# An antibody meets a KTSC domain, one mutant at a time

An arginine sits on a strand of our target, a KTSC domain-containing protein from Sphingobacterium, beside a methionine-bearing loop and a cluster of aromatic rings. Facing it is an antibody Fv. Every structure and binding outcome here is computed rather than measured.

The target: MDFNRKFQHNVDGRTITFDVTYDPKTHFFTVLESGQQERYHLKFDMNTRIWRTEDGPKPQIAVEELATLVQKSFGHFM

The starting design: VH: QVQLVQSGAEVKKPGSSVKVSCKASGGTITFVFFHWVRQAPGQGLEWIGRINYEDGITNYNQKFKGRATITADKSTSTAYMELSSLRSEDTAVYYCAREDDIFQPGMNYWGQGTLVTVSS VL: QIQLTQSPSSLSASVGDRVTITCSASSSSRYLYWYQQKPGKAPKAWIYYASNLYSGVPSRFSGSGSGTDYTLTISSLQPEDFATYYCQQFYDLLYTFGGGTKVEIK

Numbering is sequential along each chain. Binder residues are marked VH or VL, and unmarked ones belong to the target. Each mutant is built on the incumbent, the best design so far.

## 1. VH Phe33Gln and VL Tyr31Arg

VH Phe33 rests against Met46 and Arg49, while VL Tyr31 hydrogen-bonds to the Arg49 backbone. What do these substitutions do to predicted affinity?

They raise it, and both stay. VH Gln33 bonds to the Met46 backbone. VL Arg31 keeps tyrosine's bond and adds a salt bridge to Glu64, though its charge sits near Arg49. Either new polar contact could explain the gain.

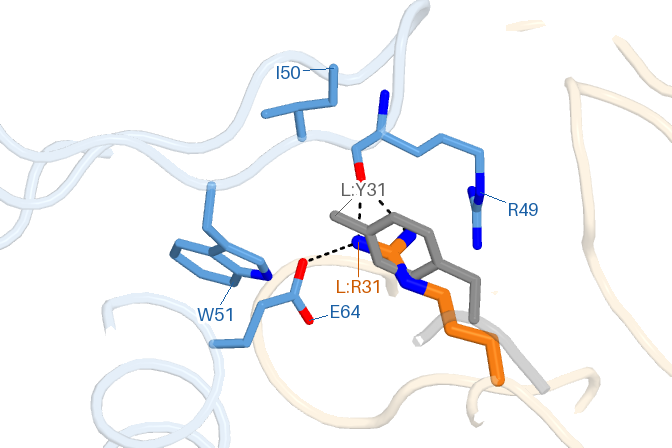
VL Tyr31Arg near Arg49 and Glu64, with the old side chain gray, the new one orange and target residues blue. Dashes in these pictures mark polar contacts in a single prediction; the text follows the consensus of the predictions, so the two can differ.

## 2. VH Ile102Leu and VH Phe103Val

VH Ile102 touches Phe29 and Phe44, and VH Phe103 nestles among Tyr22, Phe29, Phe74, Phe77 and Met78. Would this pair mature affinity?

No, predicted affinity erodes sharply. The antibody cannot be placed reliably, perhaps because valine is too small to replace the ring.

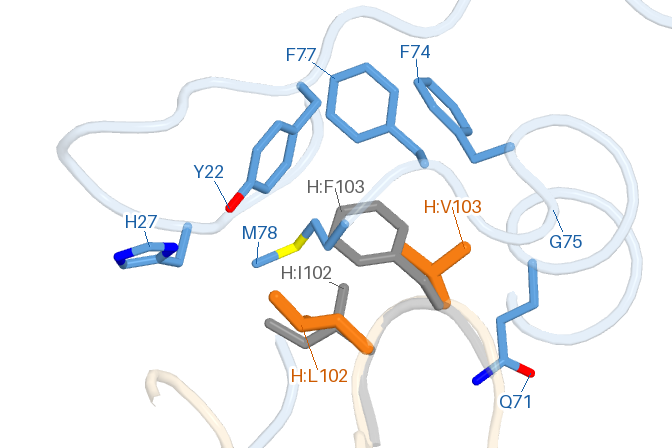
VH Ile102Leu and VH Phe103Val near Tyr22, Phe74 and Phe77.

## 3. VH Phe103Met and VL Tyr49Trp

This mutant replaces the same ring along with VL Tyr49, which hydrogen-bonds to Gln71. What should we expect?

Probably much weaker binding. Again no dependable complex emerges. Methionine lacks a flat aromatic face and tryptophan lacks the hydroxyl, so either could be responsible.

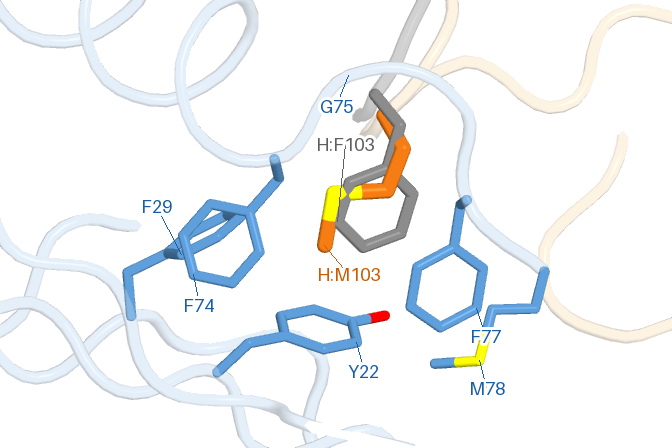
VH Phe103Met among Tyr22, Phe29, Phe74 and Phe77.

## 4. VH Asp101Pro and VH Ile102Leu

VH Asp101 touches Phe44 and pairs with Arg49, while VH Ile102 meets Phe29 and Phe44. Which way does modelled affinity move?

Upward, giving a new incumbent. VH Pro101 lies against Phe44, Met46 and Arg49, and VH Leu102 adds Tyr22 and Trp51. Broader hydrophobic contact seems to outweigh the lost salt bridge.

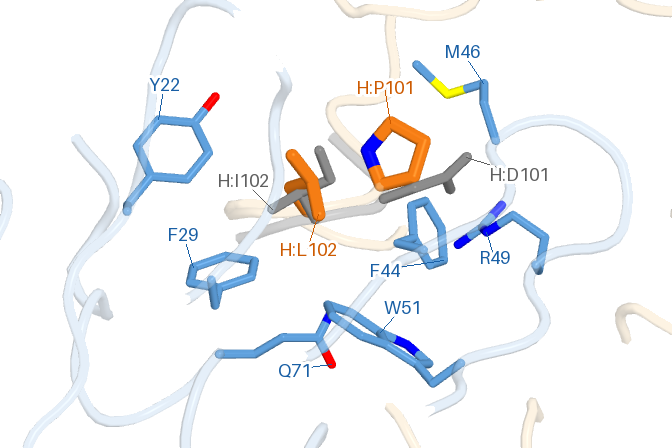
VH Asp101Pro and VH Ile102Leu near Phe29, Phe44, Met46 and Trp51.

## 5. VH Val32Thr and VH Gln104Pro

VH Val32 only grazes Met46, as VH Gln104 does Phe77. What does replacing them do to predicted affinity?

It reduces it. VH Thr32 stays peripheral and VH Pro104 meets His76, but VH Pro101 loses Arg49. Another proline may constrain CDR-H3 awkwardly.

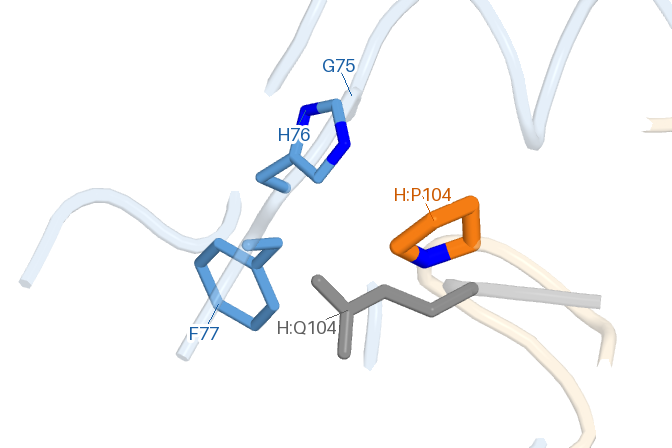
VH Gln104Pro beside Gly75, His76 and Phe77.

## 6. VH Gln33Val and VH Glu99Gln

VH Gln33 touches Met46 and bonds to its backbone, and VH Glu99 forms a salt bridge with Arg49. Is this an affinity-maturing change?

No, computed affinity falls. VH Val33 touches Met46 without the bond, and VH Gln99 offers Arg49 only a hydrogen bond. Losing the charge pair is a plausible cost.

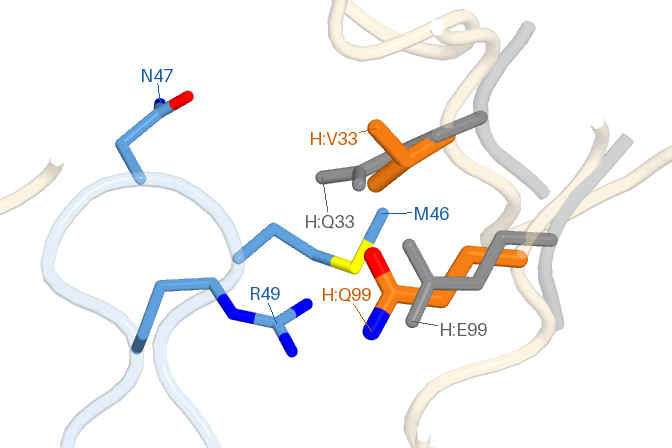
VH Gln33Val and VH Glu99Gln near Met46 and Arg49.

## 7. VL Arg31Tyr

VL Arg31 bonds to the Arg49 backbone and pairs with Glu64. What is the expected result of restoring tyrosine?

Probably about the same binding, so arginine stays. Tyrosine keeps the backbone bond and trades the salt bridge for packing against Arg49. This hints that the first mutant owed more to VH Gln33.

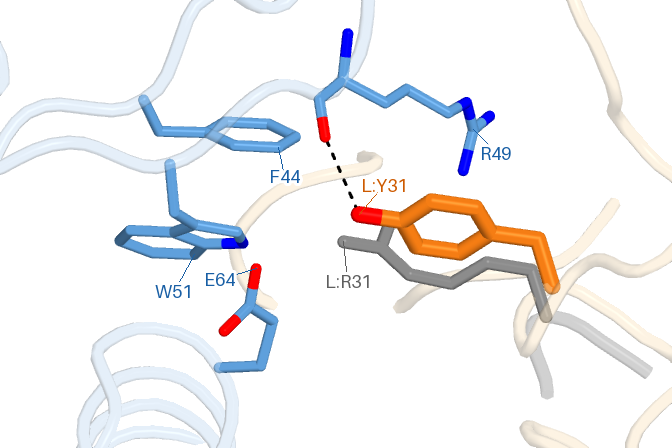
VL Arg31Tyr near Arg49, Trp51 and Glu64.

## 8. VH Gln33Met

VH Gln33 meets Met46 through both packing and a bond to its backbone. Where does methionine take predicted affinity?

Upward, and it is carried forward. VH Met33 keeps only the packing, while VH Phe31 gains Phe44 and VH Glu54 gains Met46. A flexible, nonpolar chain may let its neighbors settle around this loop.

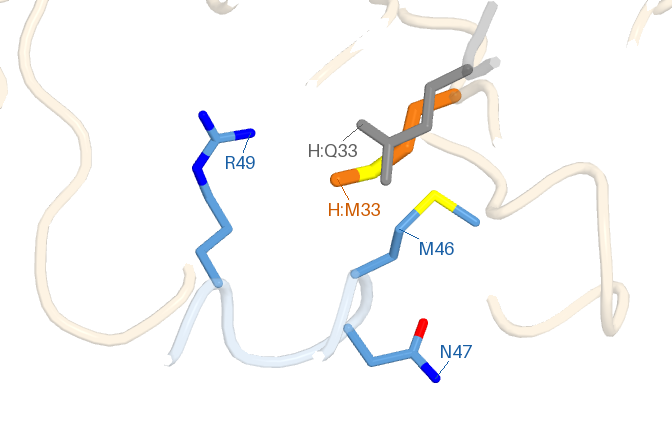
VH Gln33Met beside Met46, Asn47 and Arg49.

## 9. VH Asp55Gly and VH Phe103Leu

VH Asp55 hydrogen-bonds to Asn47, and VH Phe103 contacts Tyr22, Phe29, Phe74 and Phe77. What happens to modelled affinity?

It drops. Glycine makes no lasting contact, and leucine loses Tyr22 and Phe77. Both losses may count.

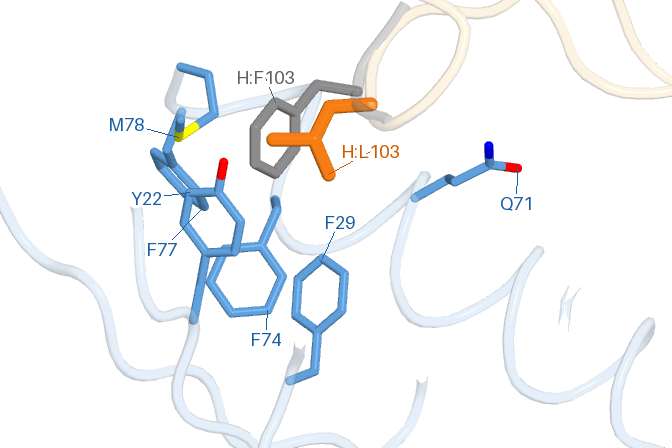
VH Phe103Leu among Tyr22, Phe29, Phe74 and Phe77.

## 10. VH Ile57Thr and VH Leu102Phe

VH Ile57 leans on Asn47, while VH Leu102 touches Tyr22, His27, Phe29, Phe44 and Trp51. Would these substitutions mature affinity?

No, they are predicted to erode it. Threonine hardly reaches Asn47. Phenylalanine keeps leucine's partners, but neighboring VH Phe103 loses Phe29, which suggests crowding.

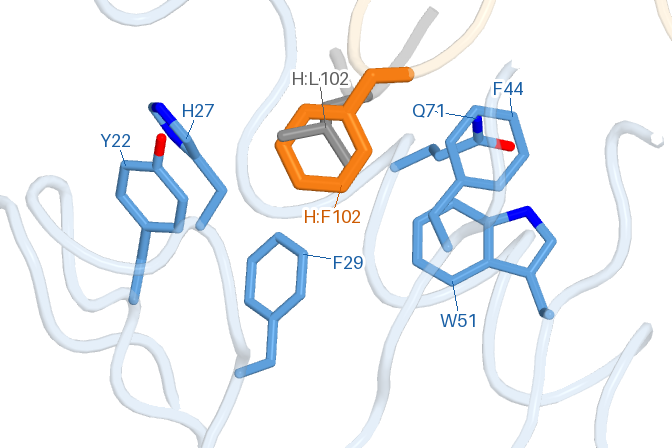
VH Leu102Phe among Tyr22, Phe29, Phe44 and Trp51.

## 11. VH Leu102Val and VH Phe103Tyr

Both old residues sit in the aromatic cluster, sharing Tyr22 and Phe29. What binding outcome should we expect?

Probably diminished binding. Valine retains only Phe29 and Phe44. Tyrosine hydrogen-bonds to Tyr22 but loses Phe29 and Phe74, and the new bond apparently cannot repay the lost packing.

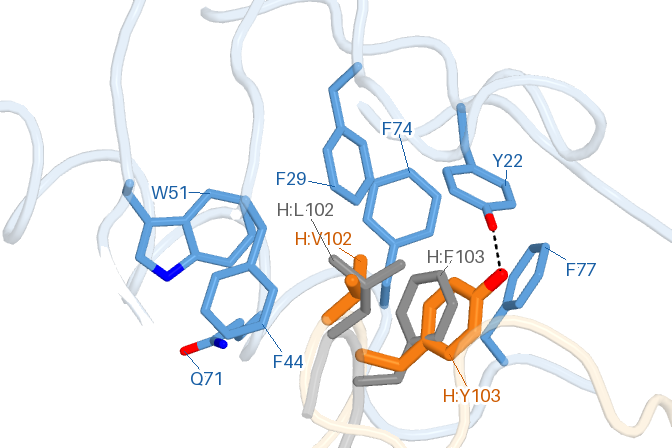
VH Leu102Val and VH Phe103Tyr near Tyr22, Phe29, Phe44 and Phe77.

## 12. VH Leu102Phe and VL Arg31Tyr

VH Leu102 sits among the rings with its backbone bonded to Gln71, and VL Arg31 now just brushes Glu64. Which direction does computed affinity move?

Steeply downward. Phenylalanine loses Tyr22 and the Gln71 bond, while tyrosine only skims Glu64. Crowding is again plausible, though the contacts do not fully explain so large a fall.

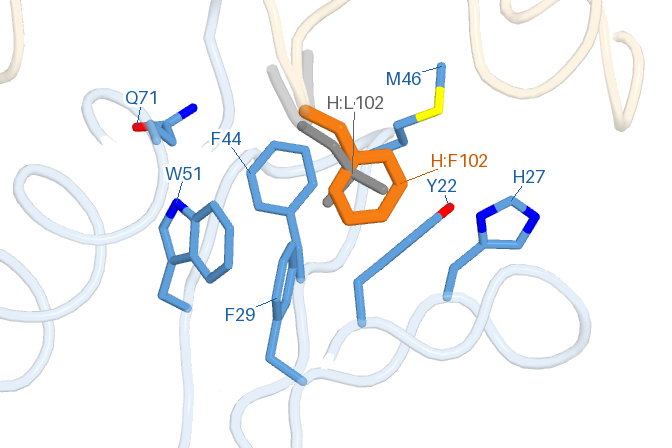
VH Leu102Phe near Tyr22, Phe29, Trp51 and Gln71.

## 13. VH Phe31Leu and VH Pro105His

VH Phe31 covers His27, Phe44 and Met46, and VH Pro105 rests on Gln71. What does this pair do to predicted affinity?

It reduces it greatly. Leucine misses Phe44, histidine finds no stable partner, and the antibody shifts on the target. One or both original residues may help seat it.

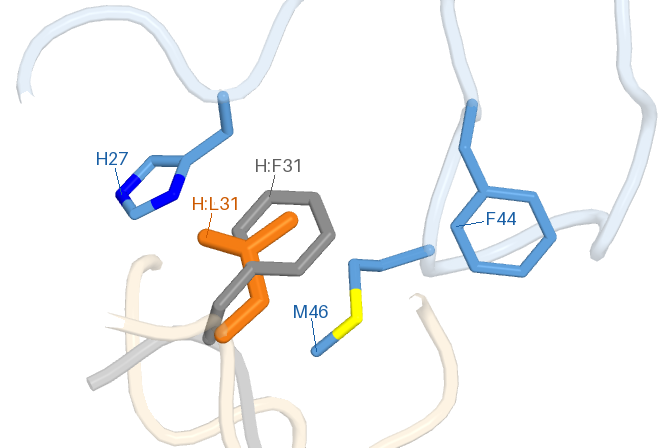
VH Phe31Leu beside His27, Phe44 and Met46.

## 14. VH Arg50Thr and VL Phe90Glu

VH Arg50 hydrogen-bonds to Asn47, and VL Phe90 lies against Thr48 and Arg49. Does this count as affinity maturation?

Yes, predicted affinity rises, and this mutant becomes the incumbent. Threonine lets go of Asn47, while VL Glu90 forms a salt bridge with Arg49. Removing a positive charge and adding a negative one likely suits that arginine.

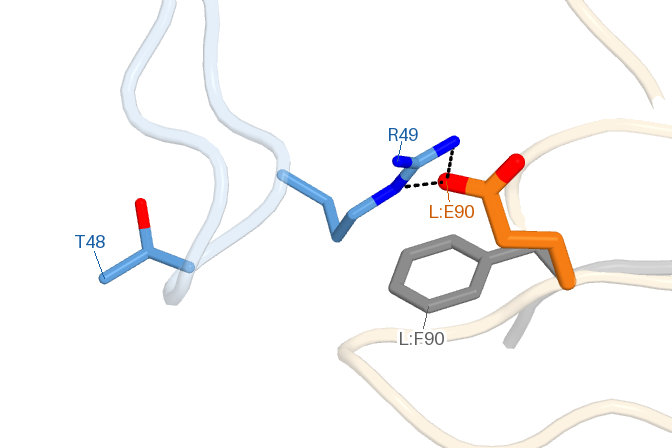
VL Phe90Glu beside Thr48 and Arg49.

## 15. VH Pro101Leu

VH Pro101 touches Phe44 and Met46, and its backbone bonds to Gln71. What is expected from leucine?

Probably weaker binding. Leucine keeps those contacts and adds Arg49, but VH Asn52 and VH Asp55 lose their bonds to Asn47. Compact, rigid proline may position the surrounding loops better.

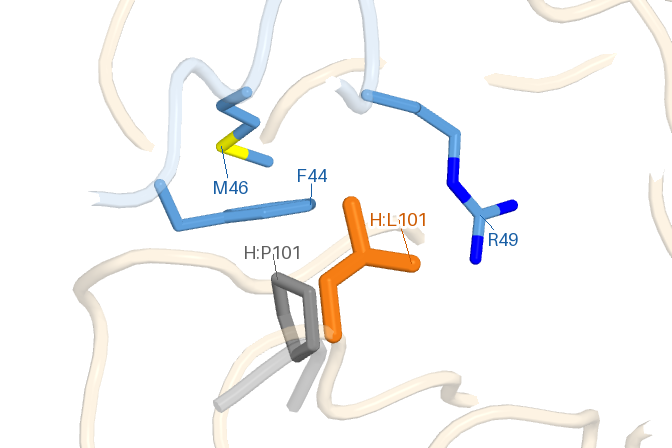
VH Pro101Leu near Phe44, Met46 and Arg49.

## 16. VL Arg30Leu and VL Tyr48Asp

VL Arg30 bonds to the Thr48 backbone, while framework residue VL Tyr48 grazes Lys72. Which way does modelled affinity go?

Downward. Neither replacement holds a target contact, and VH Leu102 loses Phe29. The missing hydrogen bond may matter, as may weaker framework support for CDR-H3.

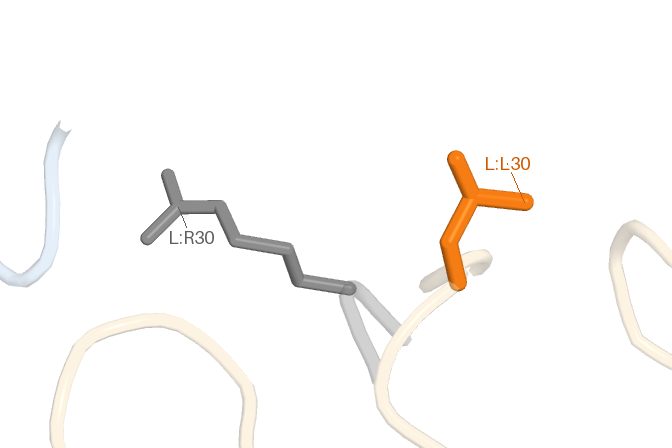
VL Arg30Leu with the old binder overlaid on the new pose and no target residue near enough to draw.

## 17. VL Asp92Asn and VL Leu93Phe

VL Asp92 scarcely meets Thr48, and VL Leu93 contacts Asn47 and Arg49. What do the substitutions do to predicted affinity?

They leave it about level, so the incumbent stands. Both positions lose contact, but VL Arg30 and VL Tyr95 gain interactions with Arg49, perhaps compensating.

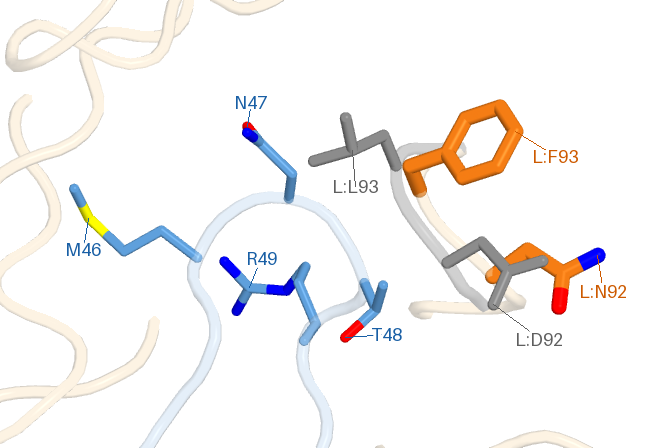
VL Asp92Asn and VL Leu93Phe near Asn47, Thr48 and Arg49.

## 18. VH Thr28Ser and VH Glu54Tyr

VH Thr28 touches Met78, and VH Glu54 touches Met46. Would this change mature affinity?

No, computed affinity stays roughly flat, and neither substitution is kept. Serine gives up Met78 while tyrosine adds His27, possibly an even trade.

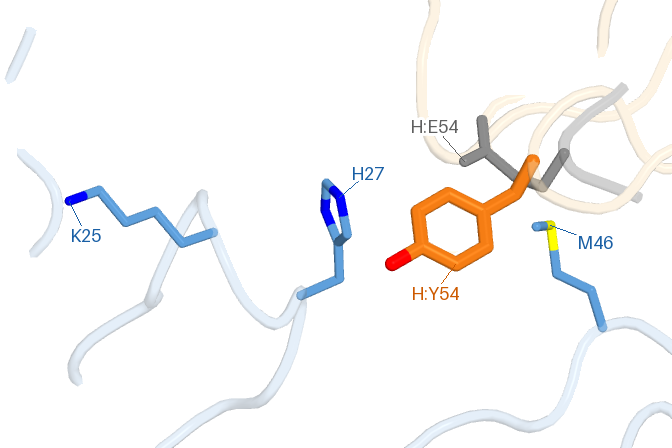
VH Glu54Tyr near Lys25, His27 and Met46.

## What this target wants

The overall best is mutant 14, predicted to bind far better than the start. It carries Met33, Thr50, Pro101 and Leu102 in VH, and Arg31 and Glu90 in VL.

Its sequence: VH: QVQLVQSGAEVKKPGSSVKVSCKASGGTITFVMFHWVRQAPGQGLEWIGTINYEDGITNYNQKFKGRATITADKSTSTAYMELSSLRSEDTAVYYCAREDPLFQPGMNYWGQGTLVTVSS VL: QIQLTQSPSSLSASVGDRVTITCSASSSSRRLYWYQQKPGKAPKAWIYYASNLYSGVPSRFSGSGSGTDYTLTISSLQPEDFATYYCQQEYDLLYTFGGGTKVEIK

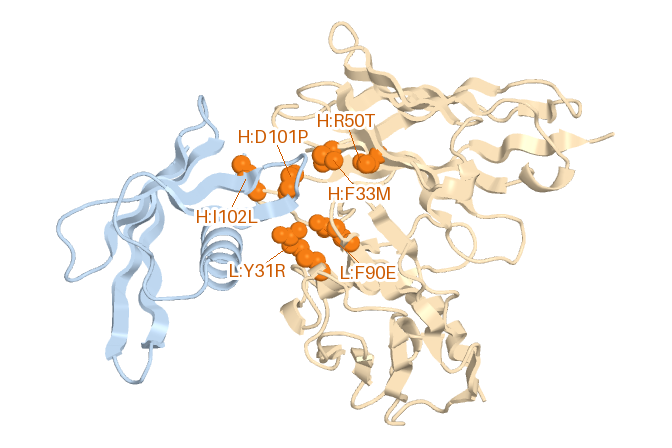
The final complex, with the target pale blue, the binder pale orange and side chains that differ from the start as orange spheres.

The predictions favor a closely fitted hydrophobic CDR-H3: rigid VH Pro101 against Phe44 and Met46, medium-sized VH Leu102 reaching Trp51, and aromatic VH Phe103 among Tyr22, Phe29, Phe74 and Phe77. Around Met46, they favor the ring of VH Phe31 and flexible, nonpolar VH Met33. Arg49 appears best served by acidic partners, VH Glu99 and VL Glu90, and Asn47 by hydrogen bonds from VH Asn52 and VH Asp55. VL position 31 can accept arginine or tyrosine.

They argue against leucine at VH position 101. With less certainty, since these substitutions came in pairs, they also discourage replacing VH Phe103, shrinking or enlarging VH Leu102, neutralizing VH Glu99, and disturbing VH Phe31 or VH Pro105.